The target is a bacterial cupin type-2 domain-containing protein.

Target sequence: MRTTLIAIFLTMMMGTCMAQSKLAGTKRTDLQRHDLSAPGREAIQVRVDFDPGFASPRHTHPGEEIIYVLEGTLEYDVDGKAPVTLKAGEVLFIPAETVHAAKNVGTSNAVELATYVVEKGKPLITVVK

Starting minibinder sequence: SNFVFDNNESYPEQVERFRRERQEELLRLLAGPDAGTPAGRARIRELQEDLELLAPMKAFLAP

Computed backbone of the complex, before any changes:
């Protein structure tokens, strides 16, 4: 009975350690991309899953970004504004060419639906030093 | 200067190209006569900072 409890405890610890060995990052899922009736513009939608504690680099887009938080808690740092923390169901508008970053400040997966309304033919992402 | 991503090439491949370019320049500077100059030291620091930024950039842009 005591030996069985020790073995179960060690197995749970090993499983937890192996789960924690994964590299923090994001997973990006392309959802859709369409030309808009507005000349030279396109809409792009991407689902972005953030591992706990991951912070994106500072970056810009060649148009507006509309964010809907689908899951968890994301902190957004948008230049010219105080940082904001959004939960599932909350939204954010990021003006064109505005430097911003996102961080999962929670302890579980966080998810945003990113909708870009951007100039066609331009790089979608510029990372700012 | 900023890192600008081309939509016609995968983001992970571009991050690796940016990393390789910086690594190659860093090694040339460290092996060359300018490593001890104030300008060379400043460029070395800039390249090292770029290389540190590229790891989270890769993780952000992965599919």
């Amino acid at each position: 009975m005591r030996t069985t409890l020790i073995a179960i405890f060690l197995t749970m610890m090993m499983g937890t350690c192996m789960a924690q060995s994964k590299l923090a990052g994001t997973k990006r899922t392309d959802l859709q991309r369409h030309d808009l009736s507005a000349p030279g513009r396109e809409a792009i939608q991407v689902r972005v899953d953030f591992d706990p504690g991951f912070a994106s680099p500072r970056h810009t887009h060649p148009g507006e970004e509309i964010i809907y938080v689908l899951e968890g808690t994301l902190e957004y740092d948008v230049d010219g504004k105080a940082p904001v923390t959004l939960k599932a169901g909350e939204v954010l508008f990021i003006p064109a060419e505005t430097v911003h970053a996102a961080k999962n400040v929670g302890t579980s997966n966080a998810v945003e639906l990113a909708t870009y309304v951007v100039e066609k033919g331009k790089p979608l992402i510029t990372v700012v030093k | 200067s900023n890192f600008v991503f081309d939509n016609n090439e995968s983001y992970p491949e571009q991050v690796e190209r940016f990393r390789r370019e910086r690594q190659e320049e860093l090694l040339r500077l460290l092996a060359g006569p300018d490593a001890g100059t104030p300008a060379g030291r400043a460029r070395i620091r800039e390249l090292q900072e770029d290389l540190e930024l590229l790891a989270p950039m890769k993780a952000f842009l992965a599919p």

All structures and outcomes here come from comparing computed models of the complex, not from measurement.

## Trial 1: A59S

Changing A to S at binder position 59 is predicted to impair binding severely. In the binder's second helix, A59 rests against target F54 and hydrogen-bonds through its backbone to target T26. The serine variant cannot be placed reliably, perhaps because a hydroxyl is poorly accommodated beside that ring. The starting sequence remains the working design.

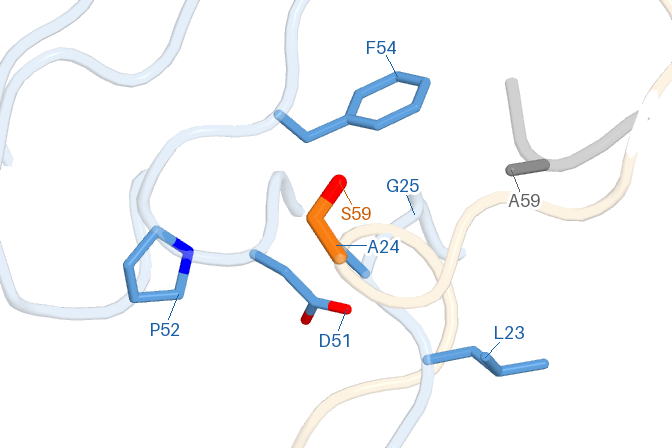
A to S at position 59, laid onto the earlier pose, with the old side chain gray, the new one orange and target residues, including G25 and F54, blue. These views use one predicted model apiece and draw its polar contacts as dashes; the description keeps to bonds found in a majority of the models.

## Trial 2: A62R

With A to R at position 62, predicted binding is much weaker. This loop residue pairs its backbone with that of target R28. Arginine could bring bulk and a repelling charge near R28, though the variant's modelled position is too uncertain to confirm it.

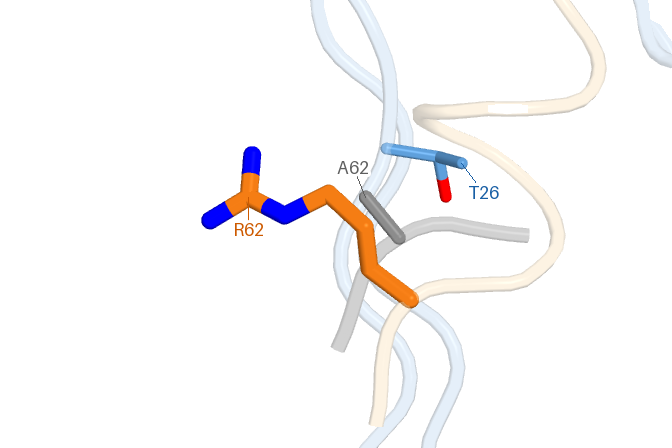
A to R at position 62, with target T26.

## Trial 3: F5D

The mutation F to D at position 5 is predicted to destabilize the complex greatly. F5, in the binder's strand, pairs its backbone with target I125 and lays its ring against target I125 and V127. No dependable arrangement emerges with aspartate, whose charge would probably be costly to bury there.

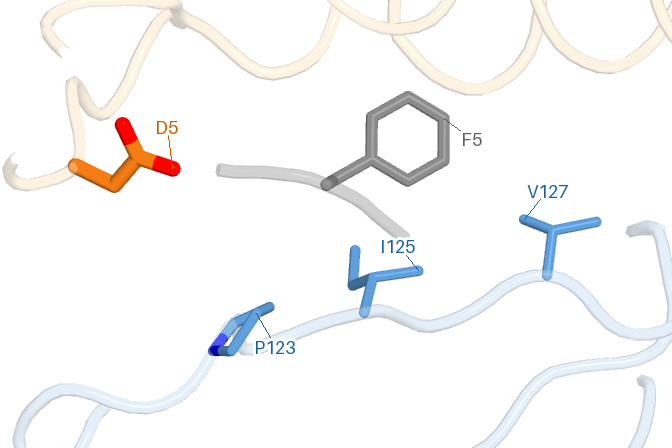
F to D at position 5, laid onto the earlier pose beside target P123, I125 and V127.

## Trial 4: F60I

Predicted binding is far weaker after F to I at position 60. The ring of F60, in the second helix, nestles among target F54, S56, P57 and H59. Isoleucine leaves the binder's placement unresolved, suggesting that a shorter, branched hydrocarbon cannot replace a broad ring.

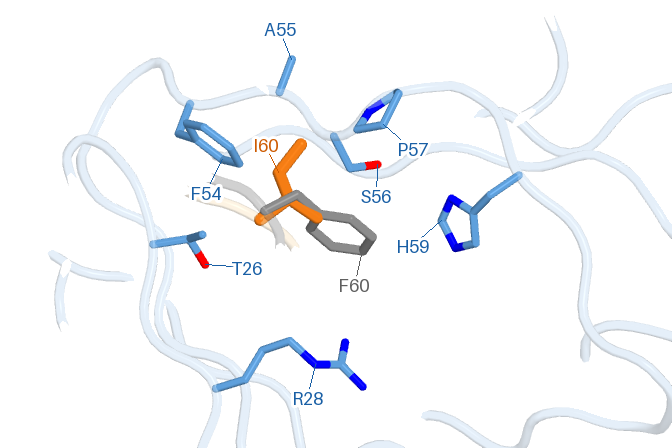
F to I at position 60, among target F54, S56, P57 and H59.

## Trial 5: A62L

A to L at position 62 is predicted to impair binding, though less than arginine does. It is unclear whether the backbone bond to target R28 survives, because the complex is not modelled reliably. Since uncharged leucine also loses ground, size may matter here as well as charge.

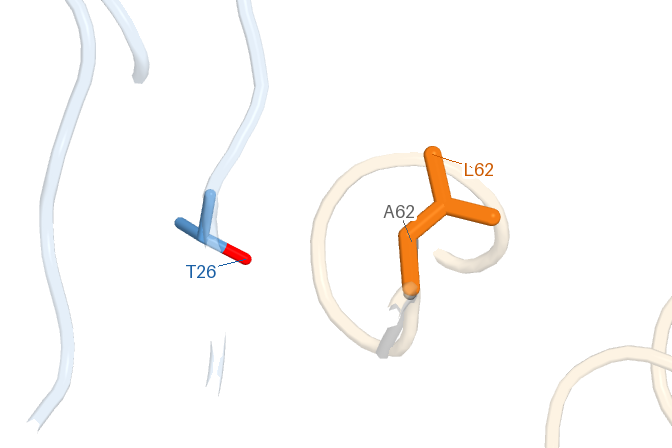
A to L at position 62, with target T26.

## Trial 6: L61I

Mutating L to I at position 61 makes predicted binding much weaker. L61 ends the second helix and touches target I125, whereas the variant has no well-defined fit. Isoleucine is the same size but branches next to the backbone, which may suit both the helix and this contact less well.

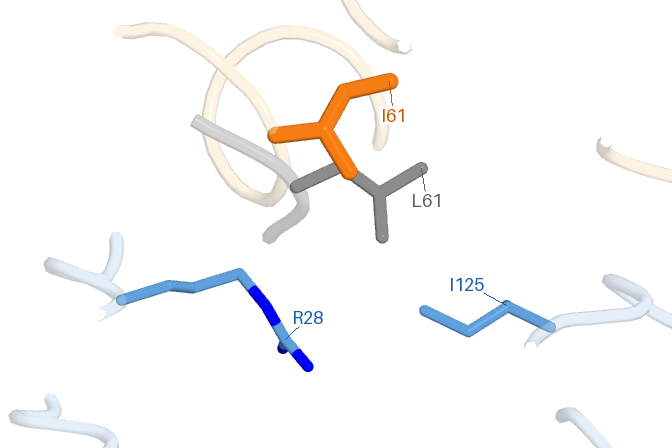
L to I at position 61, laid onto the earlier pose near target R28 and I125.

## Trial 7: F5Q

F to Q at position 5 is predicted to impair binding heavily. The ring that covers target I125 and V127 gives way to an amide, and the binder's location becomes uncertain. Glutamine is neutral, so this patch seems to disfavor polar groups even without a charge.

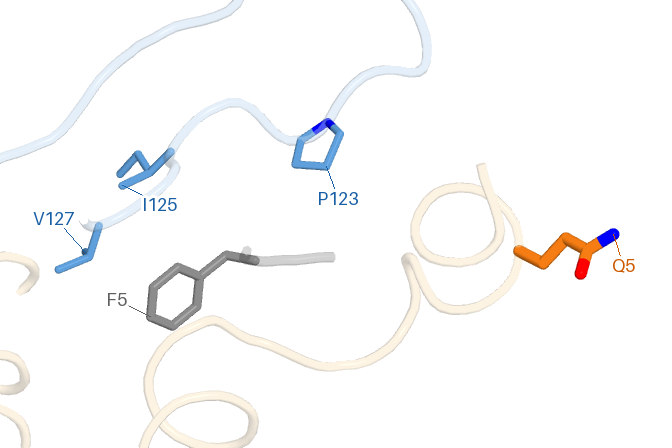
F to Q at position 5, laid onto the earlier pose beside target P123, I125 and V127.

## Trial 8: L61F

Mutating L to F at position 61 makes predicted binding much stronger. F61 keeps leucine's contact with target I125 and also reaches target R28, plausibly because an aromatic face lies well against arginine. Elsewhere, binder L53 now meets target V127 and binder F60 adds contact with target T26 and F50, while binder A59 loses some of its hydrogen bonding to T26. The gain may therefore reflect better seating of the whole helix. F61 joins the working design.

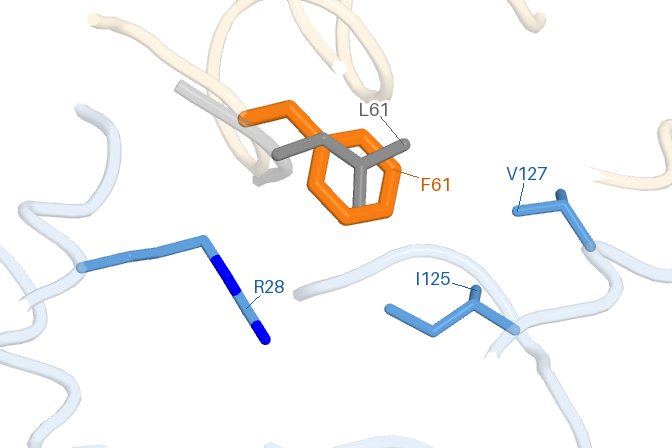
L to F at position 61, with target R28, I125 and V127.

## Trial 9: F3Y

The mutation F to Y at position 3 is predicted to destabilize the complex substantially. Either residue at this strand position pairs its backbone with target V127 and leans on target K129. The contacts do not explain why the added hydroxyl costs so much.

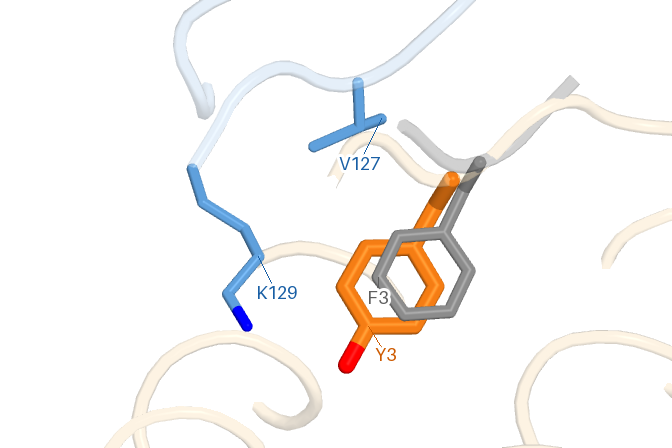
F to Y at position 3, with target V127 and K129.

## Trial 10: N7F

With N to F at position 7, predicted binding is far weaker. From a binder loop, N7 hydrogen-bonds to the backbone of target K122 and L124 and touches target P123. A phenyl ring cannot make those bonds, which likely explains why the variant finds no convincing position.

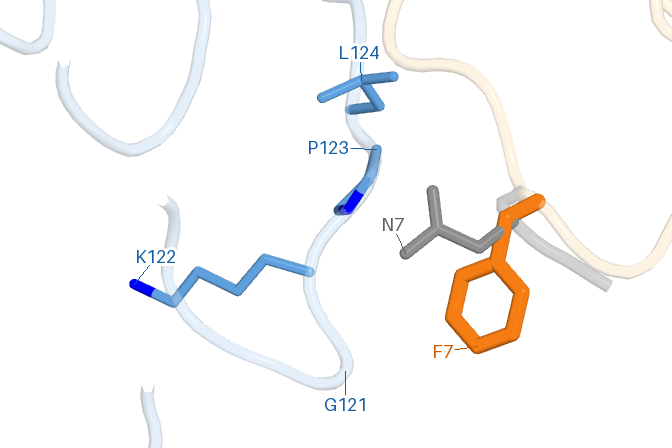
N to F at position 7, with target K122, P123 and L124.

## Trial 11: F5W

Changing F to W at position 5 is predicted to impair binding severely. Phenylalanine fits against target I125 and V127, but tryptophan yields no trustworthy model of the complex. It is still aromatic and largely nonpolar, so its extra bulk is a plausible cause.

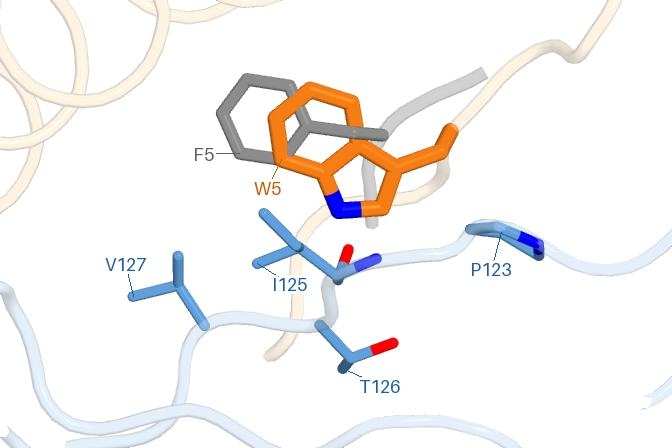
F to W at position 5, with target P123, I125, T126 and V127.

## Trial 12: F5L

F to L at position 5 is predicted to improve binding. Leucine retains the backbone pairing and side-chain contact with target I125 but gives up target V127, which binder F61 now reaches. Binder M57 also meets target P57, although binder R22 comes near the like charge of target K129. A smaller nonpolar residue may leave the helix more room to settle. The working design now carries L5 and F61.

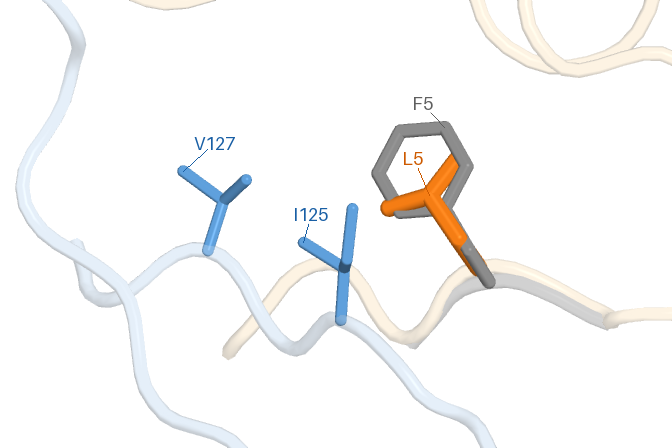
F to L at position 5, with target I125 and V127.

## Trial 13: F60W

Predicted binding is essentially unchanged by F to W at position 60. Tryptophan preserves most of the old ring's contacts, trading target F50 for target I125, while binder F61 loses touch with target V127. The site appears to accept either ring, and the working design keeps F60.

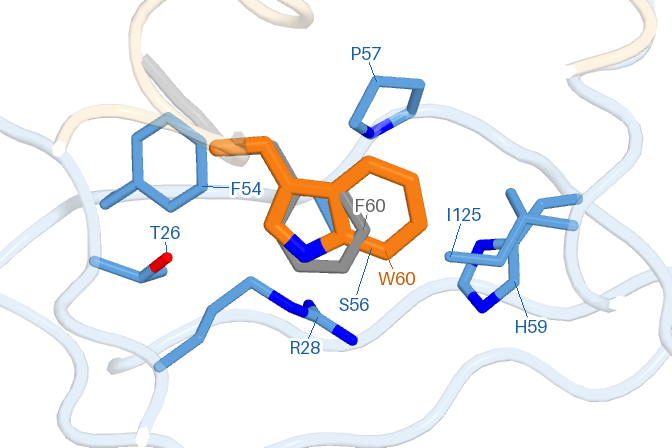
F to W at position 60, among target T26, F54, P57, H59 and I125.

## Trial 14: F61H

The mutation F to H at position 61 is predicted to destabilize the complex greatly. F61 lies against target R28, I125 and V127, while the histidine variant cannot be positioned with any certainty. A smaller, more polar ring is probably a poor partner for the nonpolar side chains there.

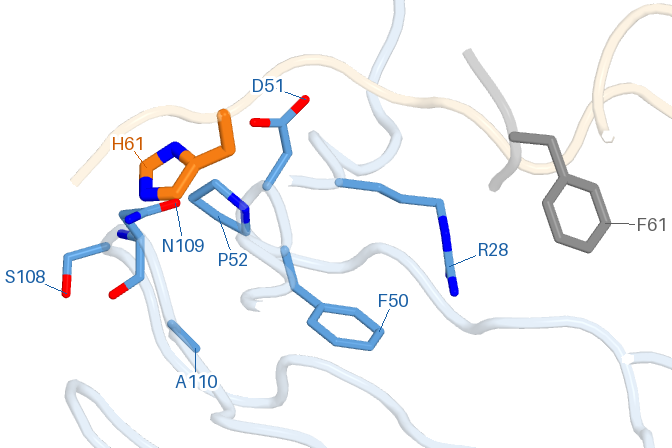
F to H at position 61, laid onto the earlier pose, with target residues including R28, F50 and D51.

## Trial 15: M57V

After M to V at position 57, predicted binding is much weaker. Both residues touch target P57 and V127, but the surroundings shift: binder A59 loses its backbone pairing with target T26, and binder F60 parts from target H59. Binder R22 also moves clear of target K129, evidently without compensating. The short, branched valine may alter how the second helix sits.

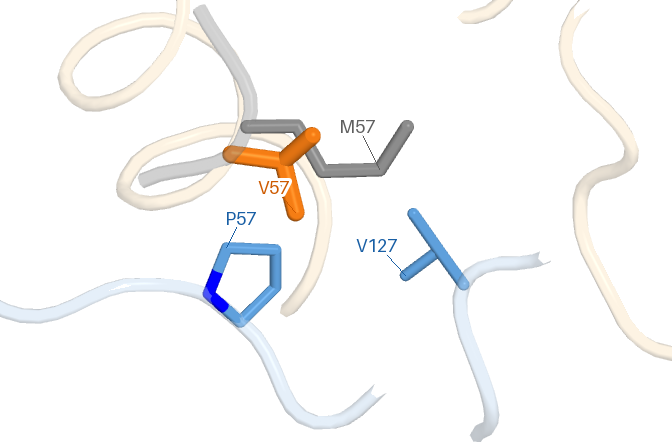
M to V at position 57, with target P57 and V127.

## Trial 16: F61W

F to W at position 61 is predicted to impair binding sharply. Tryptophan still meets target R28 and I125 but loses target V127, which binder F3 picks up. Binder A59 leaves target F54, binder F60 loses its backbone bond to target T26, and binder R22 draws away from target K129. The larger ring seems to displace its neighbors in the helix.

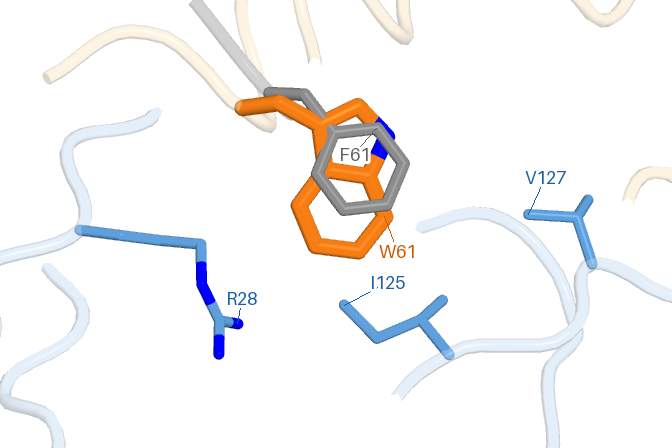
F to W at position 61, with target R28, I125 and V127.

## Trial 17: P56W

Changing P to W at position 56 makes predicted binding far weaker. Proline, in the second helix, only grazes target F54 and P57. Tryptophan spreads over target A55, S56 and P57 and hydrogen-bonds to the A55 backbone. However, binder M57 separates from target P57, binder A59 loses its backbone pairing with target T26, and binder F60 leaves target H59. The new contacts apparently come at the expense of more valuable ones.

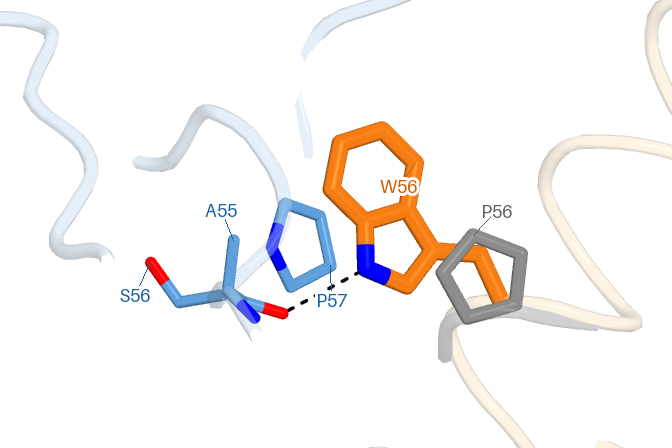
P to W at position 56, with target A55, S56 and P57.

## Trial 18: F60N

F to N at position 60 is predicted to destabilize the complex severely. F60 sits amid target T26, F50, F54, S56, P57 and H59, and with asparagine no clear binding mode remains. A small polar amide presumably leaves much of that space unfilled.

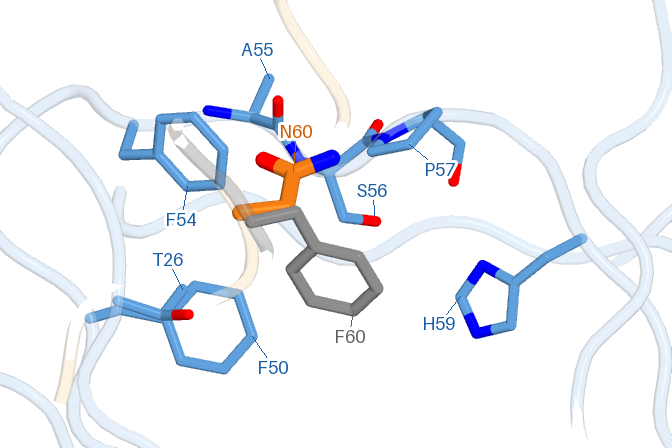
F to N at position 60, laid onto the earlier pose among target T26, F50, F54, P57 and H59.

## Trial 19: P56V

The mutation P to V at position 56 is predicted to stabilize the complex. Valine rests against target F54 and P57, which proline merely brushes. Binder M57 loses contact with target P57, but binder A59 and F60 keep the interactions that tryptophan disrupts. A compact nonpolar group seems to fill the gap without crowding, and V56 enters the working design.

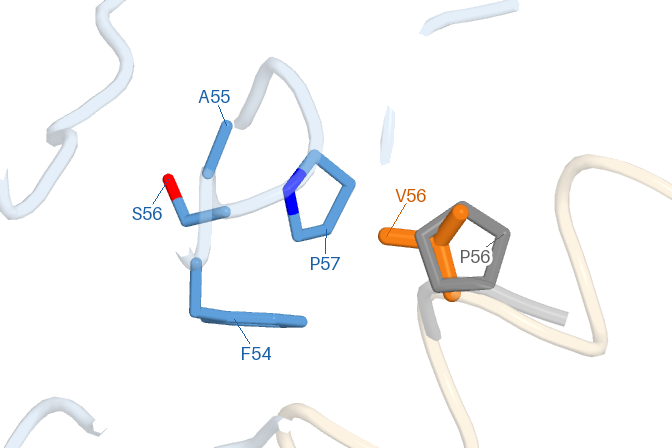
P to V at position 56, with target F54, A55, S56 and P57.

## The resulting design

The best design of the series combines F to L at position 5, P to V at position 56 and L to F at position 61. Its interface is modelled with confidence, and its predicted binding is much stronger than that of the starting sequence.

Final sequence: SNFVLDNNESYPEQVERFRRERQEELLRLLAGPDAGTPAGRARIRELQEDLELLAVMKAFFAP

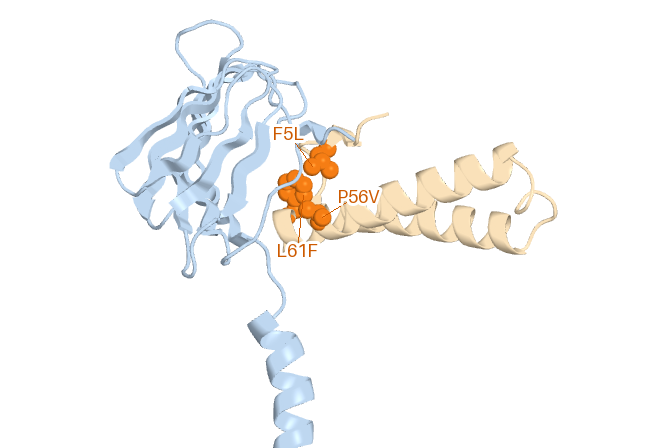
The whole final complex, with the target pale blue, the binder pale orange and the side chains that differ from the start as orange spheres.

## What this target wants from a binder

The predictions favor a binder strand that pairs with the backbone of target I125 and V127, alongside a helix with closely fitted nonpolar side chains. On the strand, position 5 does best with leucine, and position 3 prefers phenylalanine to tyrosine. Just beyond it, binder N7 supplies an amide for the backbone of target K122 and L124.

In the helix, the models favor phenylalanine or tryptophan at position 60, facing target F54, P57 and H59, and phenylalanine at position 61, spanning target R28, I125 and V127. Around these they prefer valine at 56, methionine at 57 and alanine at 59 and in the loop at 62. Binder D50 forms a salt bridge with target K129, though no trial tests its value.

The predictions argue against polar replacements at binder positions 5, 59, 60 and 61, tryptophan at 5, 56 and 61, and bulky residues at 62. Side chains that branch next to the backbone fare poorly at 57, 60 and 61, although valine suits 56. Added contact appears to help most when it leaves binder A59 and F60 seated against the target.